The starting design is a 123-residue nanobody (VHH) that sits with all three CDR loops against a DUF4160 domain-containing protein from Alphaproteobacteria, of which the sequence shown may be one domain. All structures and binding effects described here are inferred by computation, not observed in experiments.

Target sequence: MAVRALYLLPEMKPMPTVAIVAGVRIIFYWNDHSPPHFHVEFAEHRGQVSLETLELMEGSLPAAKLAAIRLWASSRQKDLLECWNKARNNEHPGMVE

Starting nanobody: QVQLVESGGGLVQAGGSLRLSCAASGRTSDIRAVGWFRQAPGKERESVAAINWILGSTHYADSVKGRFTISRDNSKNTVYLQMNSLKPEDTAVYYCAASLIGLSRKPEAYDYWGQGTQVTVSS

Predicted starting complex, target first:
């Protein structure tokens, strides 16, 4: 008899954080349907950053934090695209360093 | 420390084709996107096409979609703009630009610029 695991349902999983950069959490949402992007969280700020442009698409982030994220992401765009593809397929994206 | 050199401009009759080249040198590993811009006399510099250096995705201005194609030669650090079905309205100085961050339609997002190459389309 197979045991039902609490974590088999994708919508019950925590949103995967793939990195923390300058204190900002970098997150890929499950089954996200927009052009490839990731979410950023810092204090009260929430935002979405495009993988193609590394511009803030929605929300807000302090300018210095956004600059740090953009620089960090600019050398990791392939890794971040892989995270996007995994999270869209309900596969855990892992960590990015 | 990135240098960009455009070539391939010239005079062509309407309906004709040209291929522009943008050769990058220097710290080319720092490049994240390359864009083509153009500026006609008395007009603002406008985005024509751009390619993400890492992801390979592209943007085009609506006025050139279906006629122009941007591509990259990975072996030569060179970006091309194939311009087909040229119109007199395409007459401009064409500039190649490189961004250290990513794609943009905005000129201010580009860190390095070439000298420009003239394209003139006669009727």
């Amino acid at each position: 008899m197979a045991v039902r695991a609490l974590y088999l349902l994708p919508e019950m999983k925590p949103m995967p954080t793939v990195a923390i950069v300058a204190g900002v959490r970098i997150i890929f949402y499950w089954n996200d349907h927009s052009p490839p992007h990731f979410h950023v969280e810092f204090a009260e700020h929430r935002g979405q950053v495009s993988l193609e442009t590394l511009e803030l698409m929605e929300g807000s982030l302090p300018a210095a934090k956004l600059a740090a994220i953009r620089l960090w992401a600019s050398s990791r765009q392939k890794d971040l695209l892989e995270c996007w593809n995994k999270a869209r397929n309900n596969e855990h994206p892992g960590m990015v360093e | 420390q990135v240098q960009l050199v455009e070539s391939g401009g010239g005079l062509v009759q309407a309906g004709g084709s040209l291929r522009l080249s943008c050769a990058a040198s220097g710290r080319t590993s720092d490049i994240r996107a390359v864009g083509w811009f153009r500026q006609a006399p008395g007009k603002e510099r406008e985005s024509v096409a751009a390619i993400n250096w890492i992801l390979g995705s592209t943007h085009y201005a609506d006025s050139v979609k279906g006629r122009f194609t941007i591509s990259r030669d990975n072996s030569k650090n060179t970006v091309y703009l194939q311009m087909n079905s040229l119109k007199p309205e395409d007459t401009a100085v064409y500039y190649c630009a490189a961004s250290l961050i990513g794609l943009s339609r905005k000129p201010e997002a580009y860190d390095y610029w070439g000298q420009g190459t003239q394209v003139t389309v006669s009727s």

Numbering is sequential along each chain and follows no antibody scheme. In CDR1, R32 rests against target S74 and hydrogen-bonds to its backbone. In CDR2, N52 bonds to the backbone of target E52, I54 lies against target Q77 and K78, and L55 meets target L51, E52, Q77 and L81. In CDR3, I101 contacts target L54, while L103 leans on target E52 and shares a backbone hydrogen bond with it. Each step mutates the nanobody and is compared with the parent sequence, the best design up to that point.

The first step changes R to L at position 32 and H to N at position 59, in CDR2, and comes out far behind in the prediction. R32 bonds to target S74 in the parent, whereas H59 has no consistent partner. The variant cannot be placed reliably on the target. Leucine's side chain cannot donate a hydrogen bond, but the two mutations cannot be judged separately.

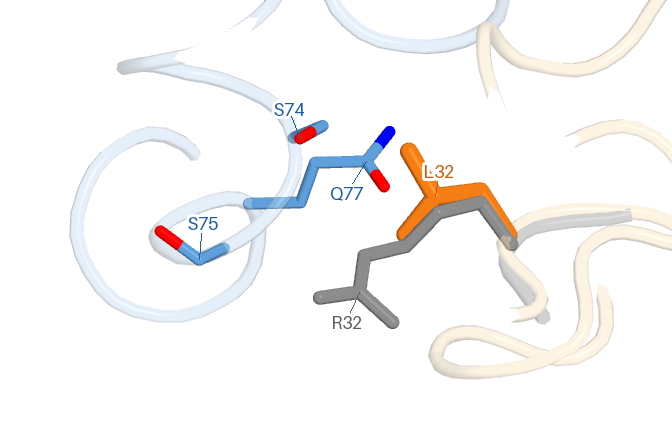
R to L at position 32, overlaid on the parent's pose near target S74, S75 and Q77, with the old side chain gray, the new one orange and target residues blue. These views use one predicted model apiece and draw its polar contacts as dashes; the text counts only contacts that most of the models share.

Pairing R to K at position 32 with S to Y at position 104, in CDR3, is predicted to be severely damaging. Lysine keeps the charge of the residue facing target S74, and tyrosine puts a large ring where serine only grazes target E55. No dependable binding mode emerges, and either mutation could be responsible.

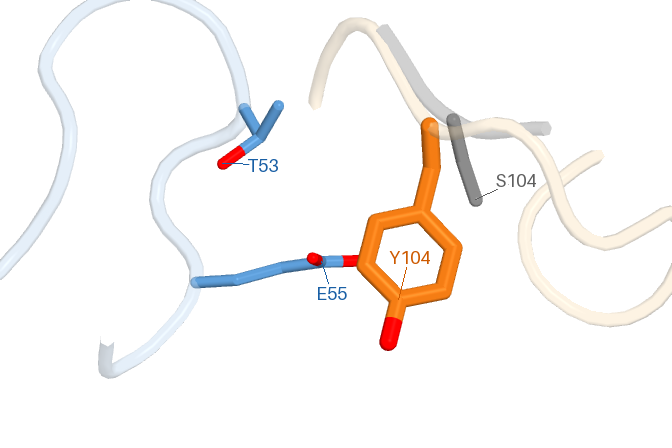
S to Y at position 104, overlaid on the parent's pose beside target T53 and E55.

G to A at position 102, in CDR3, is predicted to be advantageous. Glycine only brushes target E52 and T53, but alanine settles against target T53 and L54. Nearby, I101 leaves target L54, L103 loses its backbone bond to target E52, and L55 gains contact with target K78. The added methyl group plausibly fills a small space against the target loop and may also stiffen CDR3. This variant becomes the parent sequence.

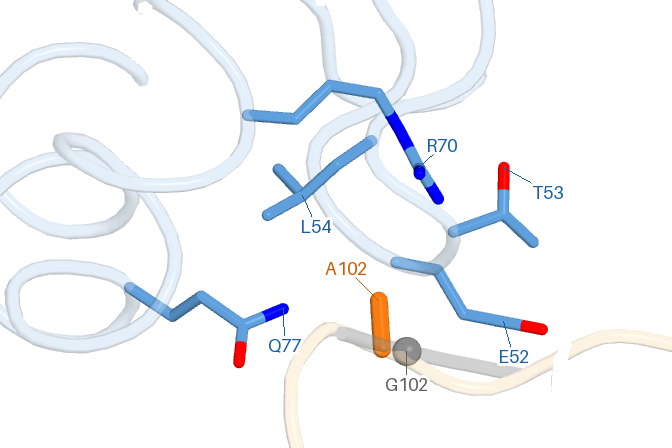
G to A at position 102, with target E52, T53, L54, R70 and Q77.

With L to R at position 100, the prediction is essentially unchanged. Both side chains make only glancing contact with target S74, so this CDR3 position seems to have room for a long, positive residue without profiting from it. The parent is retained.

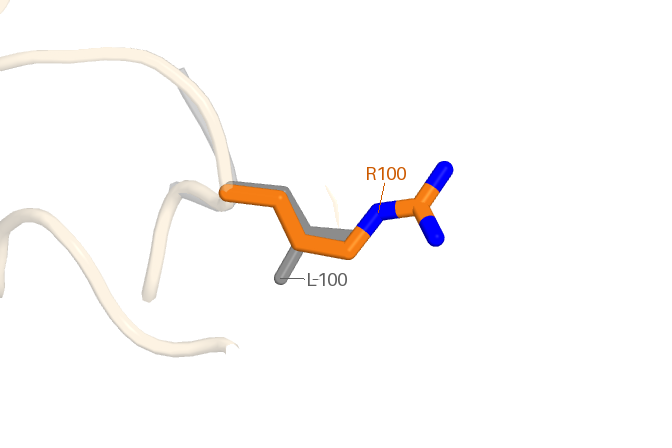
L to R at position 100, with no target residue close enough to draw.

I to F at position 101 comes out far behind in the prediction. In the current parent, isoleucine lies against R70, L71 and S74 on a target helix, and phenylalanine reaches the same residues. Nanobody L55 meanwhile trades target K78 for target L51. These contacts do not explain so large a loss, although a flat ring may fit the helix less well than a compact, branched chain.

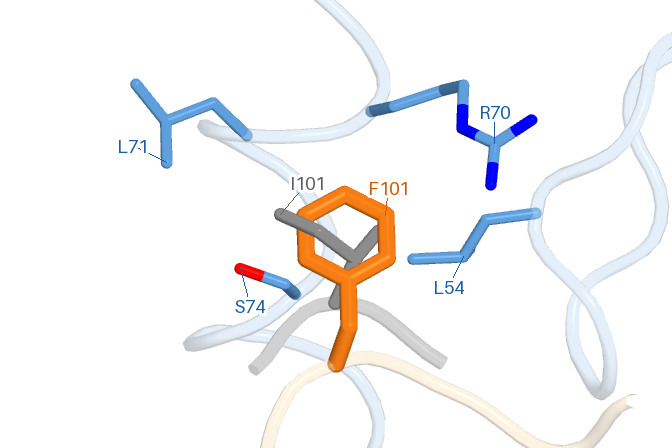
I to F at position 101, with target L54, R70, L71 and S74.

The next step combines L to I at position 55 with A to G at position 102 and is predicted to be highly damaging. The parent's L55 lies against target Q77, K78 and L81, and its A102 against target T53 and L54. With one side chain reshaped and the other removed, the nanobody has no convincing placement. This step alone cannot apportion the loss.

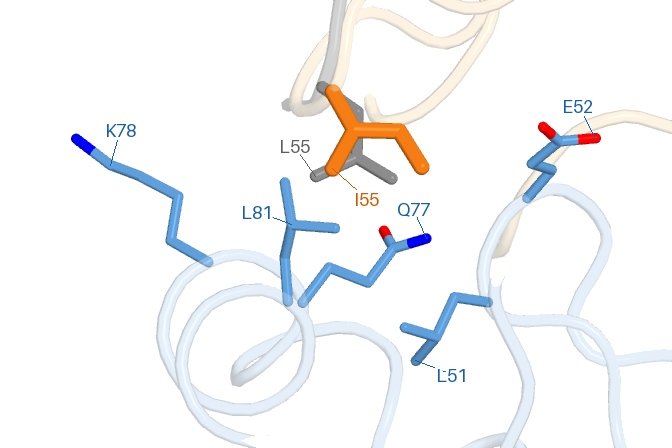
L to I at position 55, with target L51, E52, Q77, K78 and L81.

L to T at position 55 falls far behind in the prediction, leaving no reliable model of the complex. Threonine is shorter and more polar than leucine, and probably cannot cover target L81 and the carbon stems of target Q77 and K78. Like isoleucine, it branches next to the backbone, so shape may matter along with hydrophobicity.

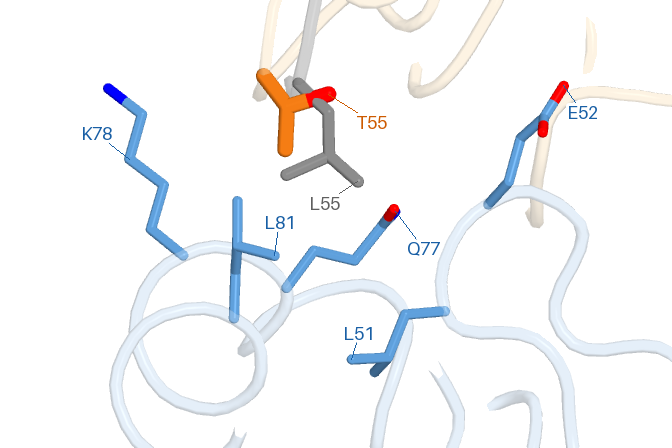
L to T at position 55, with target L51, E52, Q77, K78 and L81.

L to H at position 103 is predicted to be damaging. Leucine only skims target E52 and T53 in this parent, whereas histidine presses against E52. Nanobody L55 also gains target E52, and I101 regains target L54. The added contacts do not account for the decline, though a polar ring may suit this spot less than an aliphatic chain.

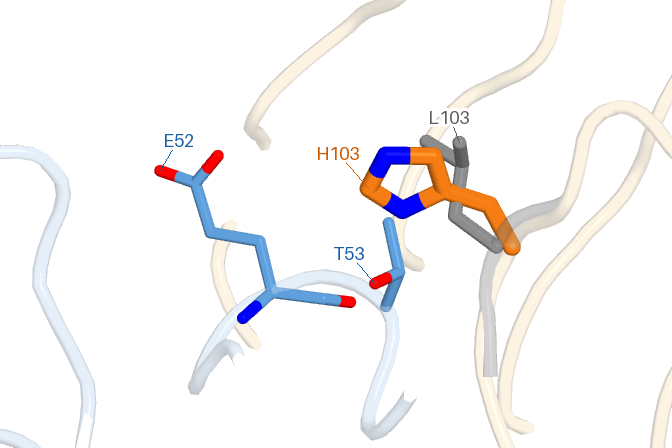
L to H at position 103, with target E52 and T53.

Together, R to Q at position 32 and I to W at position 54 come out far behind in the prediction. The parent uses these residues to meet target S74 and target Q77 and K78, respectively, and the variant finds no well-defined orientation. Glutamine can still donate a hydrogen bond, and tryptophan may crowd the helical surface, but neither mutation is tested alone.

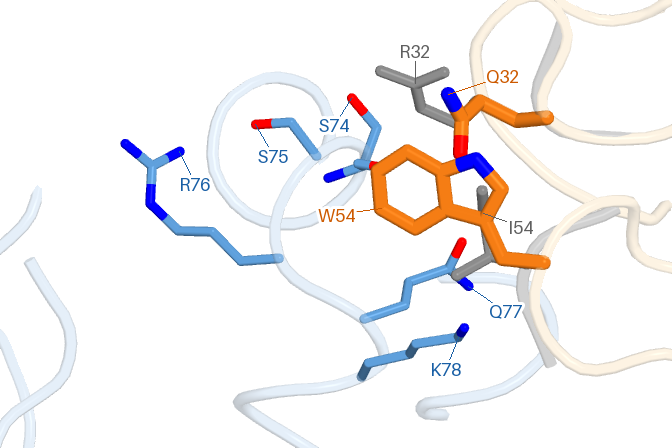
R to Q at position 32 and I to W at position 54, overlaid on the parent's pose near target S74, S75, R76, Q77 and K78.

For I to S at position 101, the predicted damage is severe. Serine removes most of the nonpolar surface that isoleucine presents to target R70, L71 and S74, and the nanobody can no longer be positioned with confidence. Taken with the phenylalanine result, this suggests that the site needs hydrophobic bulk of a particular shape.

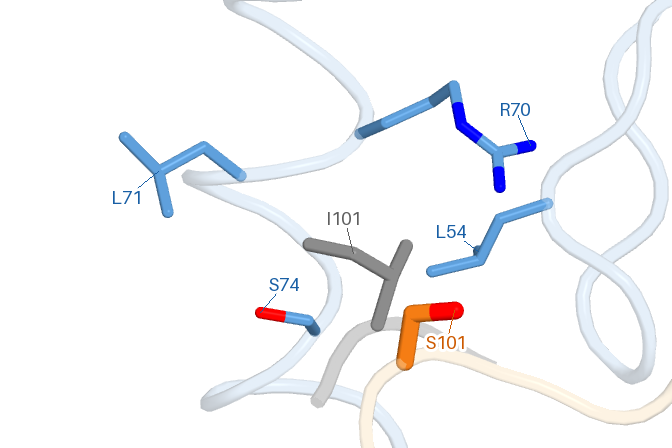
I to S at position 101, with target L54, R70, L71 and S74.

N to S at position 52 comes out ahead in the prediction. Asparagine hydrogen-bonds to the backbone of target E52, while serine has no persistent partner, and nanobody I54 also loses target Q77. The lost contacts do not explain the gain; perhaps a smaller residue lets CDR2 settle more comfortably. Serine joins A102 in the parent sequence.

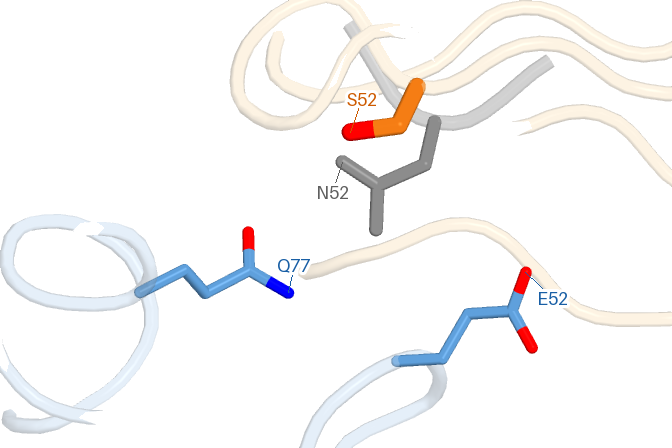
N to S at position 52, with target E52 and Q77.

W to L at position 53, made together with L to I at position 103, is predicted to be advantageous. Neither residue at position 53, in CDR2, keeps contact with the target. At position 103, leucine by now rests against target E52, and isoleucine extends that contact to target T53. A closer fit to this loop is a plausible cause, but an indirect effect of removing tryptophan cannot be excluded. Both mutations are carried forward.

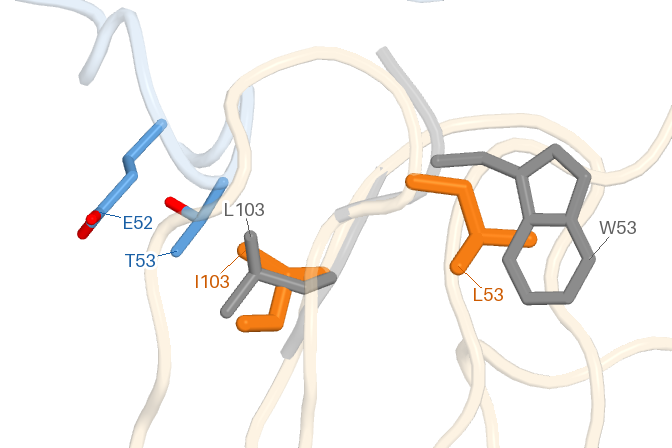
L to I at position 103 and W to L at position 53, with target E52 and T53.

L to D at position 100 comes out behind in the prediction. Aspartate, like leucine, only grazes target S74, and nanobody R32 gains contact with target S75. The contacts offer no clear cause. Since arginine is tolerated here, the difficulty may lie in a negative charge or a short polar side chain that unsettles CDR3.

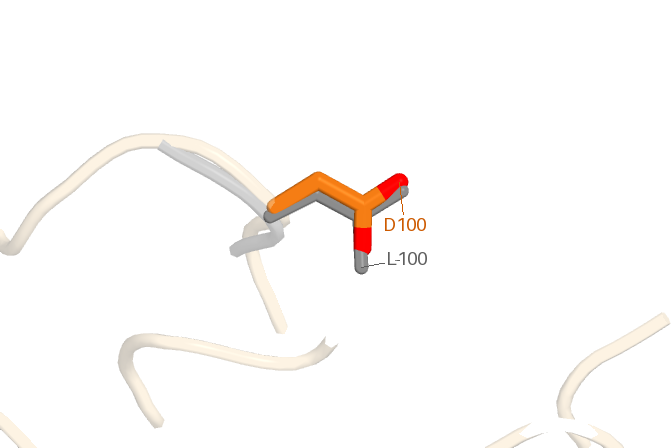
L to D at position 100, with no target residue close enough to draw.

R to N at position 32 is predicted to be tolerated, performing about as well as the parent. Asparagine preserves the hydrogen bond to the backbone of target S74, although K106 in CDR3 loses its contact with target E55. Arginine's charge and length thus appear dispensable, which cautions against blaming position 32 alone for the earlier paired losses. The parent keeps R32.

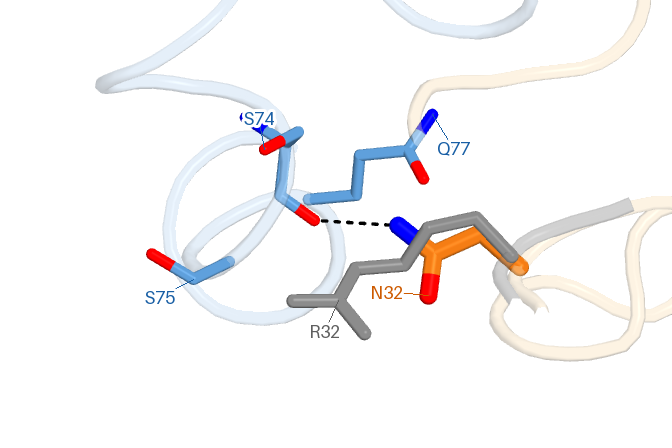
R to N at position 32, with target S74, S75 and Q77.

Changing I to Q at position 101 puts the design far behind in the prediction. Glutamine stays against target R70 and S74 and adds a hydrogen bond to R70, but it loses target L71. The polar bond apparently cannot replace a close nonpolar fit to the helix.

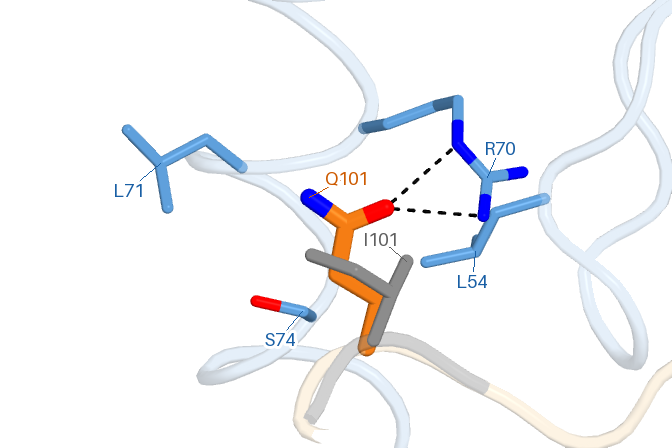
I to Q at position 101, with target L54, R70, L71 and S74.

L to V at position 100 draws level in the prediction. The smaller valine has the same marginal contact with target S74, consistent with a position at the edge of the interface. Leucine stays in the parent sequence.

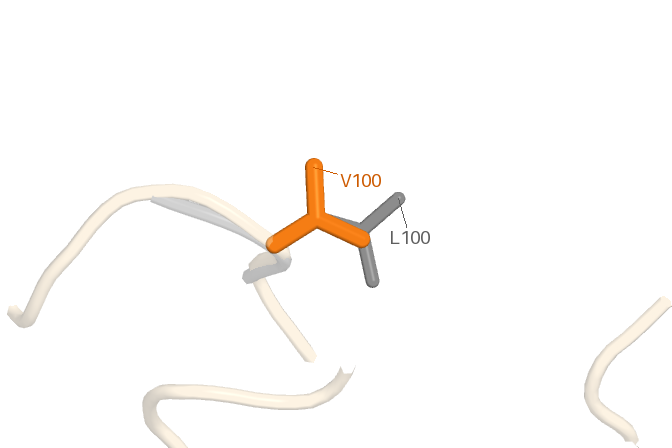
L to V at position 100, with no target residue close enough to draw.

A to G at position 102 is predicted to be strongly damaging. Without the methyl group that meets target T53 and L54, no trustworthy arrangement of the complex is found. This supports the earlier gain from alanine. It also suggests that glycine could explain the loss when paired with L to I at position 55, leaving the effect of that isoleucine unresolved.

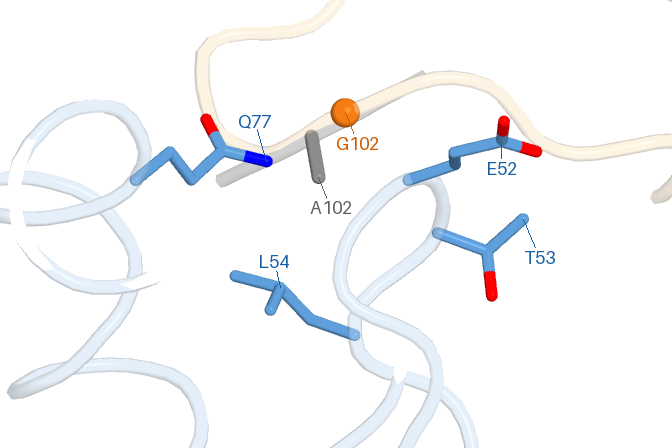
A to G at position 102, with target E52, T53, L54 and Q77.

The best design overall carries N to S at position 52, W to L at position 53, G to A at position 102 and L to I at position 103. It comes out far ahead of the starting design in the prediction, with a confidently modelled interface.

Final nanobody: QVQLVESGGGLVQAGGSLRLSCAASGRTSDIRAVGWFRQAPGKERESVAAISLILGSTHYADSVKGRFTISRDNSKNTVYLQMNSLKPEDTAVYYCAASLIAISRKPEAYDYWGQGTQVTVSS

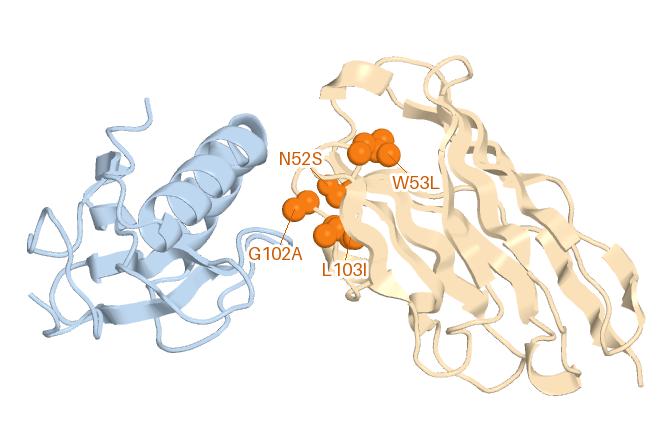
The whole final complex, with the target pale blue, the nanobody pale orange and side chains that differ from the start as orange spheres.

Against this target, the predictions favor closely fitted aliphatic side chains spanning the loop from L51 to E55 and the neighboring helical surface. Nanobody position 101 does best with isoleucine against target R70, L71 and S74, position 102 with alanine against target T53 and L54, and position 55 with leucine, which finally meets target E52, Q77 and K78. Beside these, I54 contacts target K78 and I103 contacts target E52 and T53, although I103 is supported only in combination with nanobody L53.

Polar contacts complete the modelled interface. Arginine or asparagine at position 32 bonds to the backbone of target S74. Nanobody S57 and H59 bond to target E52, and S104 and K106 engage target E55, though none of these is tested alone. The predictions prefer serine to asparagine at position 52 and accept leucine, valine or arginine at position 100. They disfavor phenylalanine, serine or glutamine at 101, glycine at 102, threonine at 55, histidine at 103 and aspartate at 100, and they give no reason to trade a good nonpolar fit for an extra hydrogen bond.